A helical surface on which acidic and basic side chains lie close together poses a problem of charge placement: a group that pairs with one residue may be repelled by its neighbor. The site considered here, on a WXG100 family type VII secretion target from Streptomyces, is such a surface, and the binder was an antibody Fv. All structures and outcomes below are model predictions rather than experimental findings.

Target sequence: MARRQREQADIEGMKASLLRLENVLGRTRQVTTSMRDQANTLGADWTGAAAGDFNAALNAWLDDCATVERQLEIVTERLRKSTGEHARALTGTGDGAGGPTEGKRTG

Starting Fv: VH: EVQLVESGGGLVKPGGSLKLSCAASGFTFSDYAMSWVRQSPEKRLEWVAEVRSDGSSTYYPDTLTGRFTISRDNAKNTLYLEMTSLRSEDTAMYYCASTAPDTDYWGQGTLVTVSA VL: DIVMTQSPSSLAVSVGEKVTMSCRSSQSLQDLFEDKYNLAWFQQKPGQSPKMLIYWASTRYSGVPDRFTGSGSGTDFTLTISSVQAEDLAVYYCKQYLRLITFGGGTKLEIK

The two are predicted to dock like this:
């Protein structure tokens, strides 16, 4: 009982951290999408060497943002998997086994 | 035994649409980001879509944006790819695959042929 | 997109020989958080789906024989087969996963 309650609290902490990471990832995607849309609009209305230089720099920056987003996604997916594995281990539910997993809960 | 089984491929005319399915078993599907990867007749591999483990976000290469839609149903352990405005260059074997760097789950593929 | 270029496009060797094949990326594949590279190698035998050999440039996937070695850094990566076996007949692909996902064009290995 007490050990199970502490382990459940640890899982809830992992879920809270995951939610915060998901919020960061979502905000990053929103900003990147908005900036790319504005860059496309600017390219339609502004021309010349200075506009070309700005667009090149902006696109390079947006590529860097996409790299950050991908790398955060990889970490976040790892945490989500680990969180699920810990939660299933606490309840006795195995992944991919296909058999009944309920006997351990019924104590 | 990890299994990924694709279905829904076939012959379709240019401009047509097709929806592929991938049934997963033998692992906790909802823990894994999933992708579609296609292989052309010339044997070139191309990643065409990814969806996060919880379905919250999707990713596509710039060249395919707007024509393909990936989705998943974790309650049914199924991954989907909806393809529209199909062209002859979309002819390929379409594989369902896991995305994580350290995981290597692949199906046997389903063939999509786009021909007049 | 990050362009992946493989060379040679094909080669033929005898059983027991050492084989080296190259993969080059248009940008560094250095991971943002750890000292490793976002590069994988896949083997595809005739009639089969691809199978992972190497991930993070140099880590062998489970069950992959010791004769397969990945190496390299930055933009230049190498897959080495120390003593080719008959069952190594395949096309070998590199893949980057730093930003989106792109594959190289493949290297076809034939056994004499």
């Amino acid at each position: 009982m007490a050990r199970r309650q502490r382990e459940q609290a640890d899982i809830e902490g992992m879920k809270a951290s995951l939610l915060r990471l998901e919020n960061v990832l979502g905000r990053t995607r929103q900003v990147t999408t908005s900036m790319r849309d504005q860059a496309n609009t600017l390219g339609a209305d502004w021309t010349g060497a200075a506009a070309g230089d700005f667009n090149a720099a902006l696109n390079a920056w947006l590529d860097d943002c996409a790299t950050v987003e991908r790398q955060l996604e990889i970490v976040t997916e790892r945490l989500r998997k680990s969180t699920g594995e810990h939660a299933r281990a606490l309840t006795g539910t195995g992944d991919g086994a296909g058999g009944p997993t309920e006997g351990k809960r019924t104590g | 035994e990890v299994q990924l089984v694709e279905s829904g491929g076939g012959l379709v005319k240019p401009g047509g649409s097709l929806k592929l399915s991938c049934a997963a078993s033998g692992f906790t599907f909802s823990d894994y980001a999933m992708s579609w990867v296609r292989q052309s007749p010339e044997k070139r591999l191309e990643w065409v879509a990814e969806v996060r483990s919880d379905g919250s976000s999707t990713y596509y290469p710039d060249t395919l944006t707007g024509r393909f839609t990936i989705s998943r149903d974790n309650a049914k352990n199924t991954l989907y790819l909806e393809m529209t405005s199909l062209r002859s260059e979309d002819t390929a074997m379409y594989y369902c695959a896991s995305t994580a760097p350290d995981t290597d789950y692949w199906g046997q593929g389903t063939l999509v042929t786009v021909s007049a | 997109d990050i362009v992946m270029t493989q060379s040679p496009s094909s080669l033929a060797v005898s059983v027991g020989e050492k084989v080296t094949m190259s993969c080059r990326s248009s940008q560094s594949l250095q991971d943002l958080f750890e000292d490793k590279y976002n590069l994988a190698w896949f083997q595809q035998k005739p009639g089969q789906s691809p199978k992972m050999l190497i991930y993070w440039a140099s880590t062998r996937y489970s069950g992959v024989p010791d004769r397969f070695t990945g190496s390299g850094s930055g933009t230049d990566f190498t897959l080495t087969i120390s003593s080719v076996q008959a069952e190594d007949l395949a096309v070998y692909y590199c893949k980057q996963y730093l930003r989106l996902i792109t594959f190289g064009g493949g290297t076809k290995l034939e056994i004499k």

Numbering is sequential along each chain, not by an antibody scheme. At the start, heavy-chain CDR-H1 lay against target E77, K81 and R88, while CDR-H2 formed salt bridges with target E22, R70, E77 and R80 and hydrogen-bonded to R29. The light chain covered target D63 to Q71. Each design was made from, and compared with, the best so far, called the incumbent.

## Design 1

Heavy-chain S53P/Y59F underperformed the starting design in silico by a wide margin. S53 had hydrogen-bonded to target E77 and R80, and Y59 to target R29. Both mutations removed a hydroxyl, and proline also lacks a backbone NH. Lost hydrogen bonding was a plausible cause, but no reliable pose emerged to confirm it.

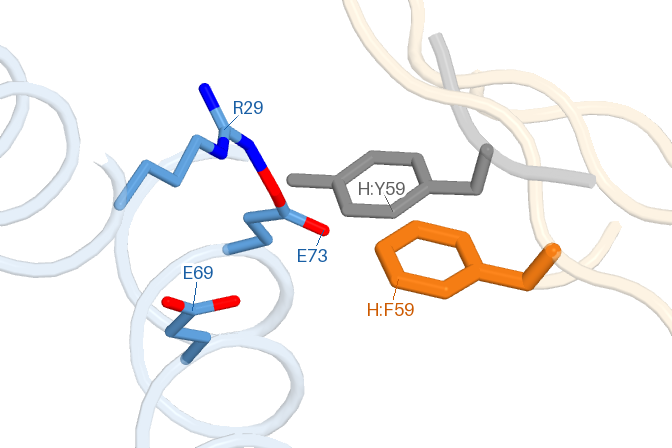
Heavy-chain Y59F with target R29, E69 and E73; in close-ups the old side chain is gray, the new one orange and target residues blue. The close-ups each come from a single predicted structure, whose polar contacts are dashed; the text goes by what most predictions agree on, which may be fewer bonds.

## Design 2

Light-chain D31E/L100T also underperformed severely in silico. Residue 31 grazed target Q71 before and after, while T100 lost the leucine's marginal contact with target R70. The pose shifted, and heavy-chain R52 lost its salt bridge to target E22. The small local changes did not explain so large a decline.

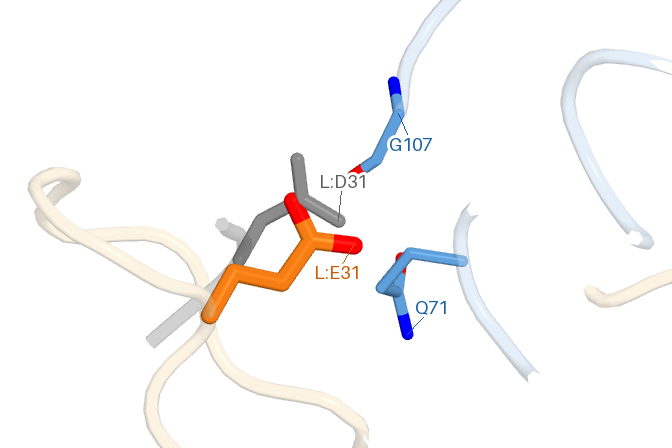
Light-chain D31E with target Q71 and G107.

## Design 3

With heavy-chain T28K/E50Q, the Fv greatly underperformed in silico. T28 had rested against target R88, where lysine would bring like charges together. E50 had formed a salt bridge with target R70, which neutral glutamine cannot do. Either could have been costly, but the complex could not be modelled with confidence.

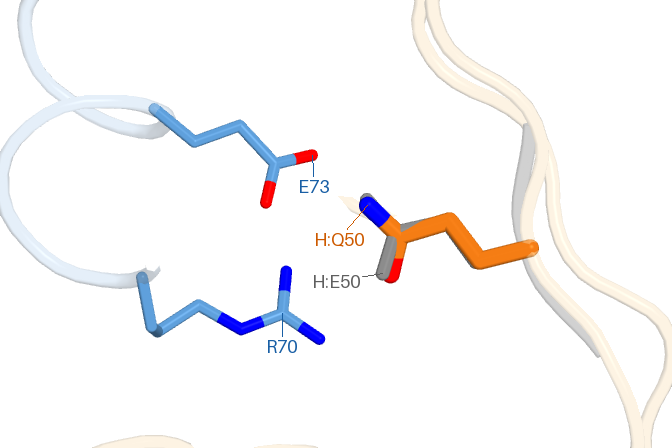
Heavy-chain E50Q, laid onto the incumbent's pose, with target R70 and E73.

## Design 4

Heavy-chain R52Y with light-chain N38D roughly matched the incumbent in silico. Tyrosine gave up the arginine's salt bridges to target E22 and E77, stayed against E73, and replaced an unfavorable approach to R80 with a hydrogen bond. Light-chain residue 38 remained peripheral. Gains and losses may have cancelled in the shifted pose, and neither mutation was kept.

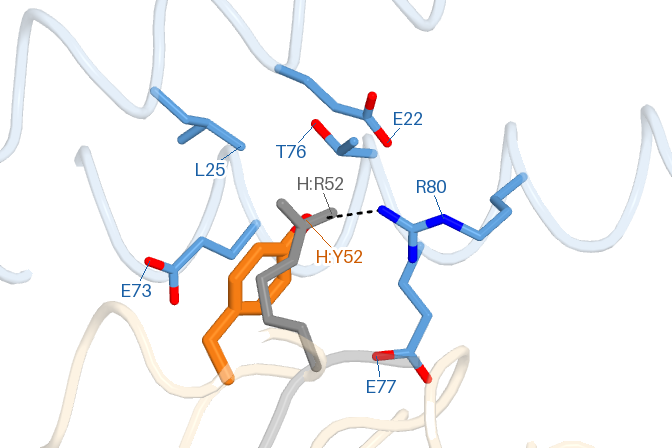
Heavy-chain R52Y with target E22, E73, E77 and R80.

## Design 5

Heavy-chain D31S/Y32H made no appreciable difference in silico. The salt bridge from D31 to target R88 and the hydrogen bond from Y32 to target K81 disappeared, and both new residues only brushed K81. Relief of the repulsion between D31 and target E85 may have compensated, as may a new hydrogen bond from heavy-chain S56 to target E73. The incumbent stood.

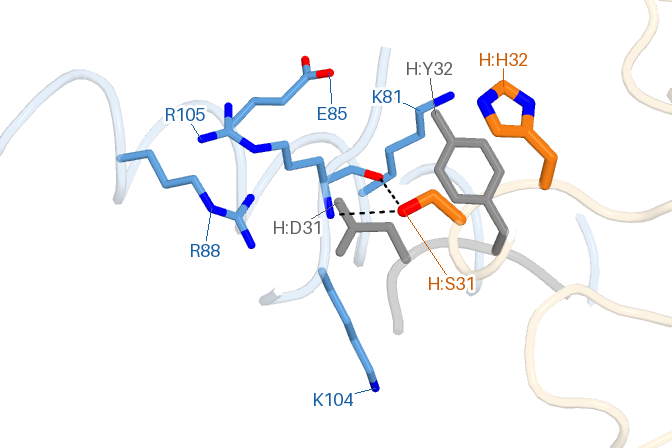
Heavy-chain D31S/Y32H with target K81, E85 and R88.

## Design 6

Heavy-chain A33K/P101Y underperformed drastically in silico. A33 had packed against target E77, and P101 against target I74. Replacing compact residues with much larger ones may have crowded the helix, although no dependable pose was available to show this.

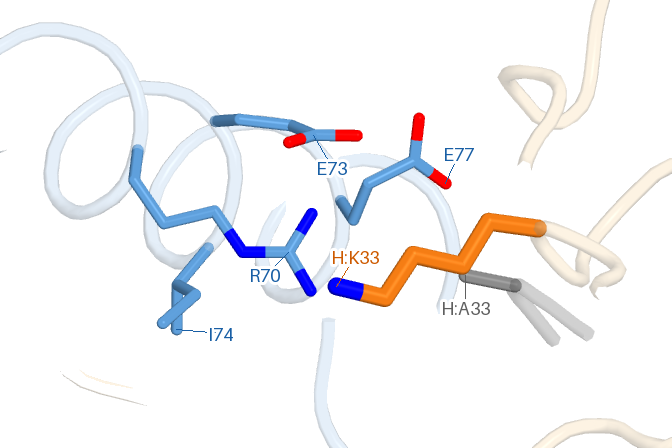
Heavy-chain A33K with target R70, E73, I74 and E77.

## Design 7

Heavy-chain Y32E/D54W outperformed the starting design in silico and became the incumbent. E32 turned a hydrogen bond with target K81 into a salt bridge. D54 had paired with target R80 but sat close to acidic E22; tryptophan instead spread across target E22, E73, T76, E77 and R80. A broad, neutral ring probably suited this mixed-charge patch, since it can cover the aliphatic parts of acids and bases alike. As the pose shifted, heavy-chain S30 and S57 gained hydrogen bonds to target R80 and E73, respectively. The mutations' separate contributions were not resolved.

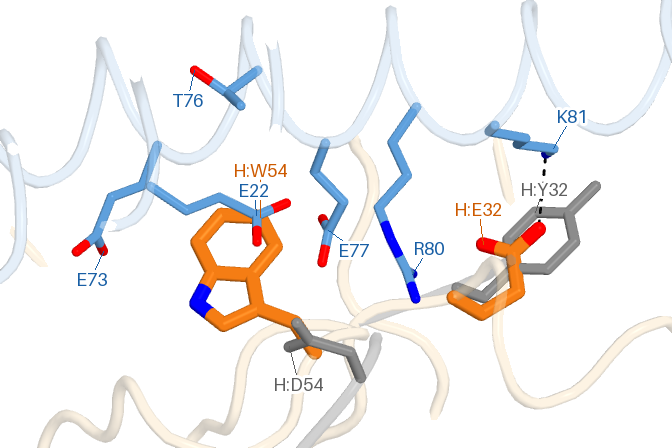
Heavy-chain Y32E/D54W with target E22, E73, T76, E77, R80 and K81.

## Design 8

Heavy-chain Y59L with light-chain L32Q underperformed the new incumbent in silico. Y59 had hydrogen-bonded to target R29 and E73, whereas leucine, with no polar group, scarcely reached R29 and R70. Light-chain Q32 lost the leucine's packing on target V68 and Q71, and neighboring F33 left target L72 and V75. Both a polar and a hydrophobic patch thus appeared less well matched.

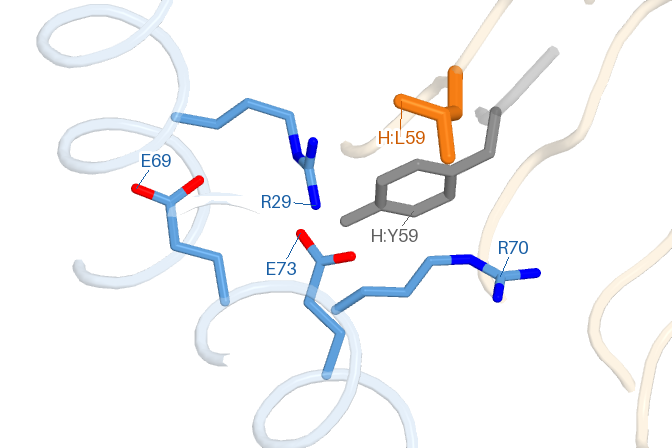
Heavy-chain Y59L with target R29, R70 and E73.

## Design 9

In silico, heavy-chain D31W/S53T underperformed the incumbent. W31 lay across target K81, G84, E85 and R88 but forfeited the salt bridge to R88. T53 retained hydrogen bonds to target E77 but not R80, and heavy-chain W54 slipped off target E73 and E77. The added surface apparently did not offset the disturbance around CDR-H2.

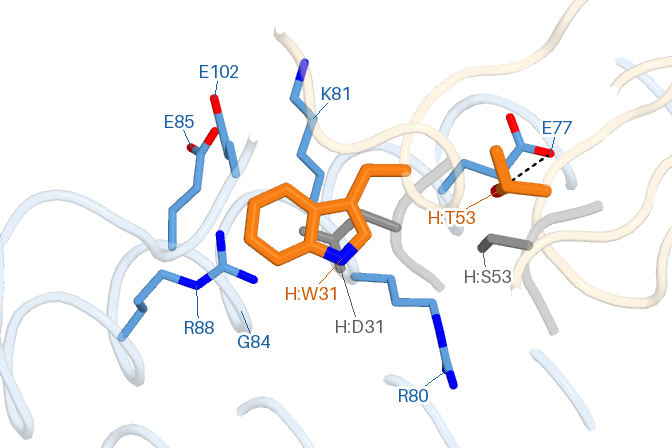
Heavy-chain D31W/S53T with target E77, R80, K81, E85 and R88.

## Design 10

Heavy-chain T103F with light-chain L32Q underperformed heavily in silico. Residue 103 exchanged a faint contact with target K81 for packing on target R105, outside the helical site. Light-chain Q32 touched target Q71 but again lost the packing on V68, which presumably suited leucine better. In the altered pose, heavy-chain S53 also lost its side-chain hydrogen bond to target E77.

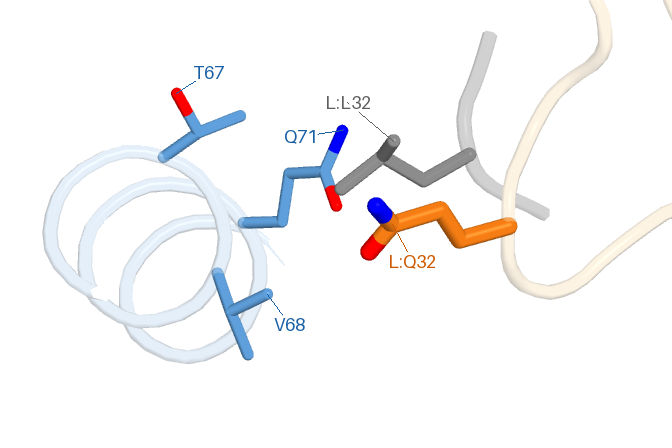
Light-chain L32Q with target T67, V68 and Q71.

## Design 11

Light-chain E34W/R99L underperformed in silico, and the deficit was large. In the incumbent, R99 formed a salt bridge with target D64 and a hydrogen bond with T67; leucine could supply neither. W34 found no stable partner, where glutamate had grazed target R78. Losing the basic group at this acidic end of the site was a likely, though not isolated, cause.

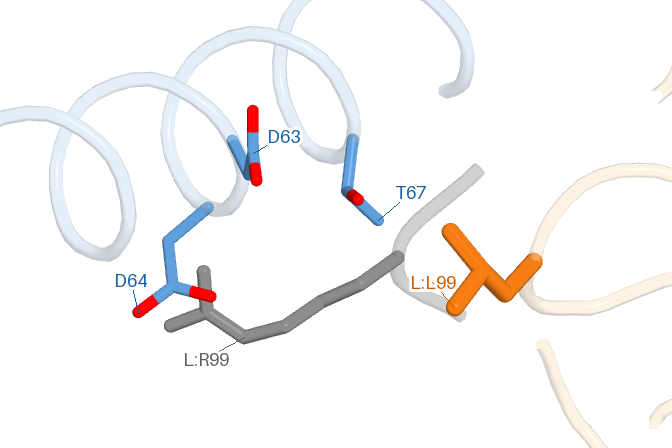
Light-chain R99L with target D63, D64 and T67.

## Design 12

Heavy-chain A33K/Y59D underperformed in silico. K33, replacing an alanine that just reached target E77, paired with target E73 but approached R70. D59 traded the tyrosine's hydrogen bonds and packing for salt bridges to target R29 and R70. Meanwhile, heavy-chain R52 lost its bridge to target E77 and moved near R29 and R70. The new ion pairs seemed to come at the expense of the surrounding network.

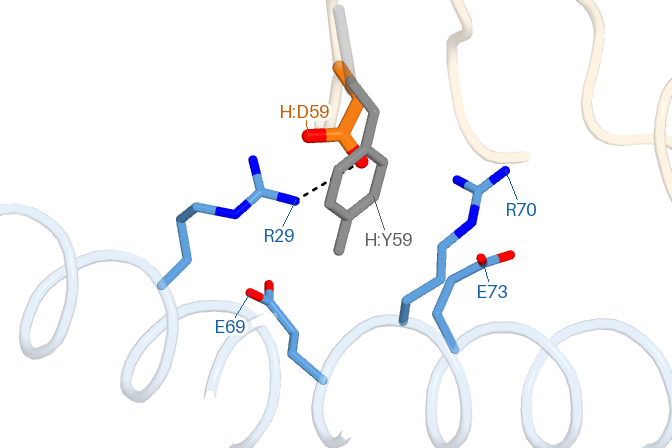
Heavy-chain Y59D with target R29, R70 and E73.

## Design 13

Heavy-chain Y59H with light-chain L100H outperformed the incumbent in silico and replaced it. H59 preserved the hydrogen bonds to target R29 and E73 and the packing on R29 and R70, consistent with imidazole's ability to both donate and accept. Light-chain residue 100 kept its backbone hydrogen bond to target R70. Heavy-chain R52 gained a salt bridge with target E73, despite nearing R70. That bridge may explain the gain, which could not be assigned to either histidine alone.

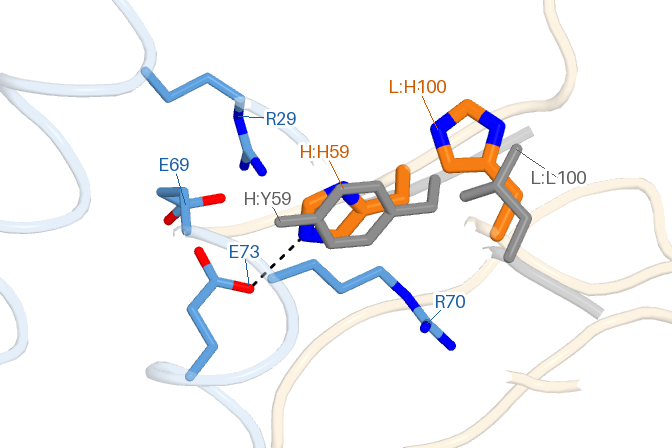
Heavy-chain Y59H and light-chain L100H with target R29, R70 and E73.

## Design 14

Light-chain W56L/L98Y was about level with the incumbent in silico and was not adopted. L56 lost the tryptophan's slight contact with target R78. Y98 retained the backbone hydrogen bond to target Q71 and added packing on T67, while light-chain Y97 lost its own backbone bond to Q71. Both positions appeared tolerant of these changes.

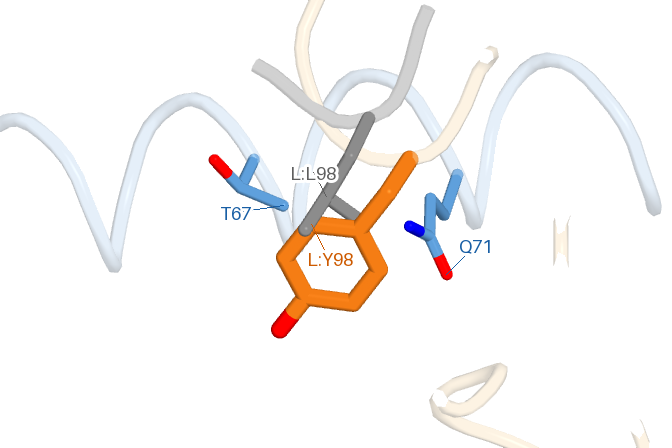
Light-chain L98Y with target T67 and Q71.

## Design 15

Heavy-chain S30G/S53N underperformed by a large margin in silico. G30 no longer made the backbone hydrogen bond to target R80. N53 still touched target E77 but lost the serine's hydrogen bonds to E77 and R80, and heavy-chain R52 and W54 lost their bridge and packing, respectively, with target E73. Although polar, asparagine may have been too large to reproduce serine's geometry.

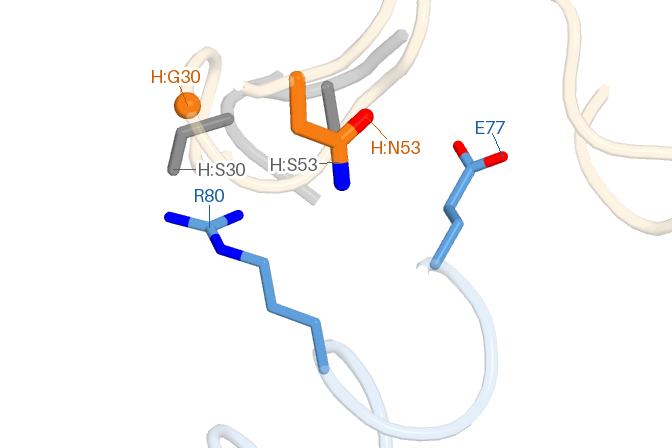
Heavy-chain S30G/S53N with target E77 and R80.

## Design 16

The heavy-chain pair W54D/S57R underperformed in silico. Restoring aspartate reduced the tryptophan's broad footprint to packing on target R80 and placed a negative charge near target E22 and E77. R57 reached target E69 in a salt bridge, but lost the serine's hydrogen bonds to R29 and E73 and sat beside positively charged R29. Each new charge thus met a like one, a probable penalty.

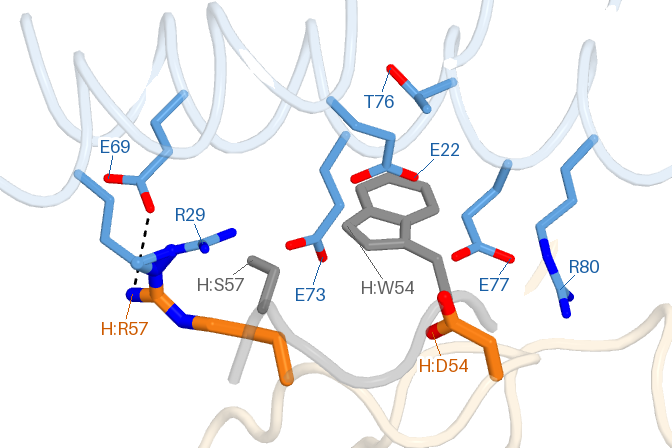
Heavy-chain W54D/S57R with target E22, R29, E69, E73, E77 and R80.

## Design 17

Heavy-chain D31Y/S53D sharply underperformed in silico. Tyrosine removed the charge that had paired with target R88, and aspartate put a carboxylate where serine had hydrogen-bonded to acidic target E77. Repulsion there would be expected, but the pose was too uncertain to establish it.

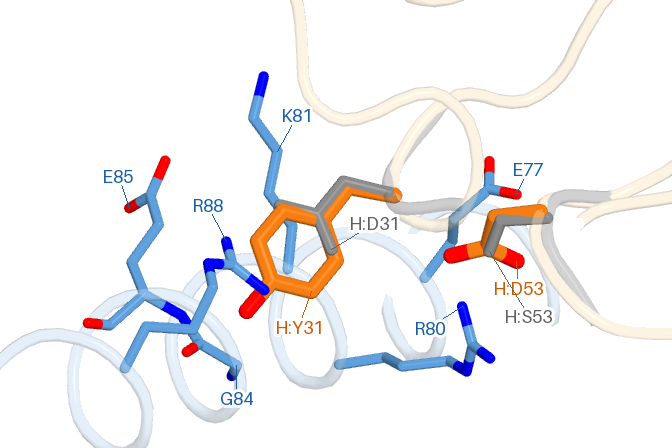
Heavy-chain D31Y/S53D, laid onto the incumbent's pose, with target E77, R80, K81 and R88.

## Design 18

Heavy-chain W54K/H59D underperformed the incumbent in silico. K54 kept only the tryptophan's contact with target R80, now between like charges. D59 formed a salt bridge with target R29 but lost the histidine's contacts with R70 and E73, and heavy-chain R52 lost its bridge to E73. Together with design 16, this suggested that neither charge suited position 54 as well as a neutral ring.

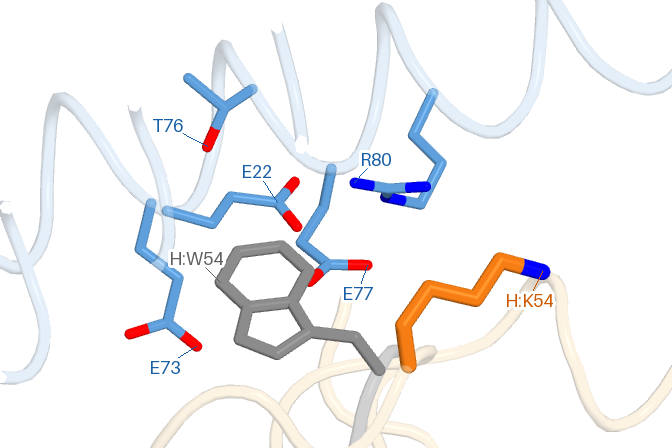
Heavy-chain W54K with target E22, E73, T76, E77 and R80.

## The resulting Fv and the site's preferences

Design 13 was the best overall, carrying heavy-chain Y32E/D54W/Y59H and light-chain L100H. It far outperformed the starting design in silico, with a confidently predicted interface.

Final Fv: VH: EVQLVESGGGLVKPGGSLKLSCAASGFTFSDEAMSWVRQSPEKRLEWVAEVRSWGSSTHYPDTLTGRFTISRDNAKNTLYLEMTSLRSEDTAMYYCASTAPDTDYWGQGTLVTVSA VL: DIVMTQSPSSLAVSVGEKVTMSCRSSQSLQDLFEDKYNLAWFQQKPGQSPKMLIYWASTRYSGVPDRFTGSGSGTDFTLTISSVQAEDLAVYYCKQYLRHITFGGGTKLEIK

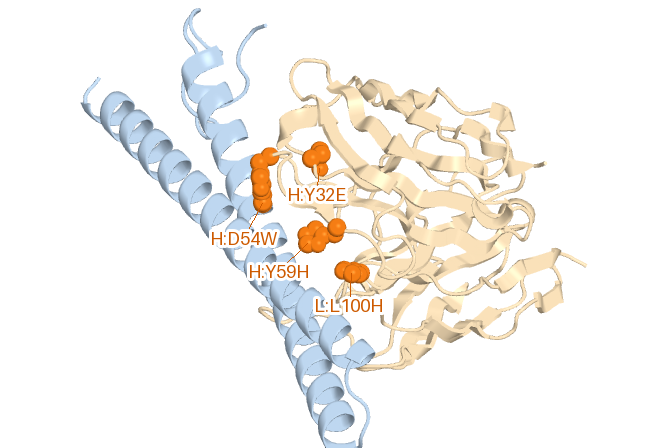
The whole final complex, with the target pale blue, the binder pale orange and side chains that differ from the start as orange spheres.

The predictions favored an interface centered on CDR-H2, although paired mutations left each individual preference an inference. On the heavy chain, they favored serine at 53 for target E77 and R80, a broad neutral ring at 54, and a hydrogen-bonding ring at 59 spanning target R29 and E73, supported by serine at 57. Charges were favored where they had a defined partner: heavy-chain E32 with target K81, heavy-chain E50 with target R70, and light-chain R99 with target D64. Heavy-chain D31 and R52 also formed salt bridges, but were each replaced in one design without net loss. On the light chain, hydrophobic L32 and F33 suited target V68, L72 and V75, while the CDR-L3 backbone engaged target R70 and Q71.

On the heavy chain, the predictions disfavored every replacement tried for S53, charge at 54, lysine at 33, large aromatics at 31, and nonpolar or acidic residues at 59. On the light chain, they disfavored glutamine at 32 and leucine at 99. Where the target's acids and bases lay side by side, they generally favored neutral packing and hydrogen bonding over added charge.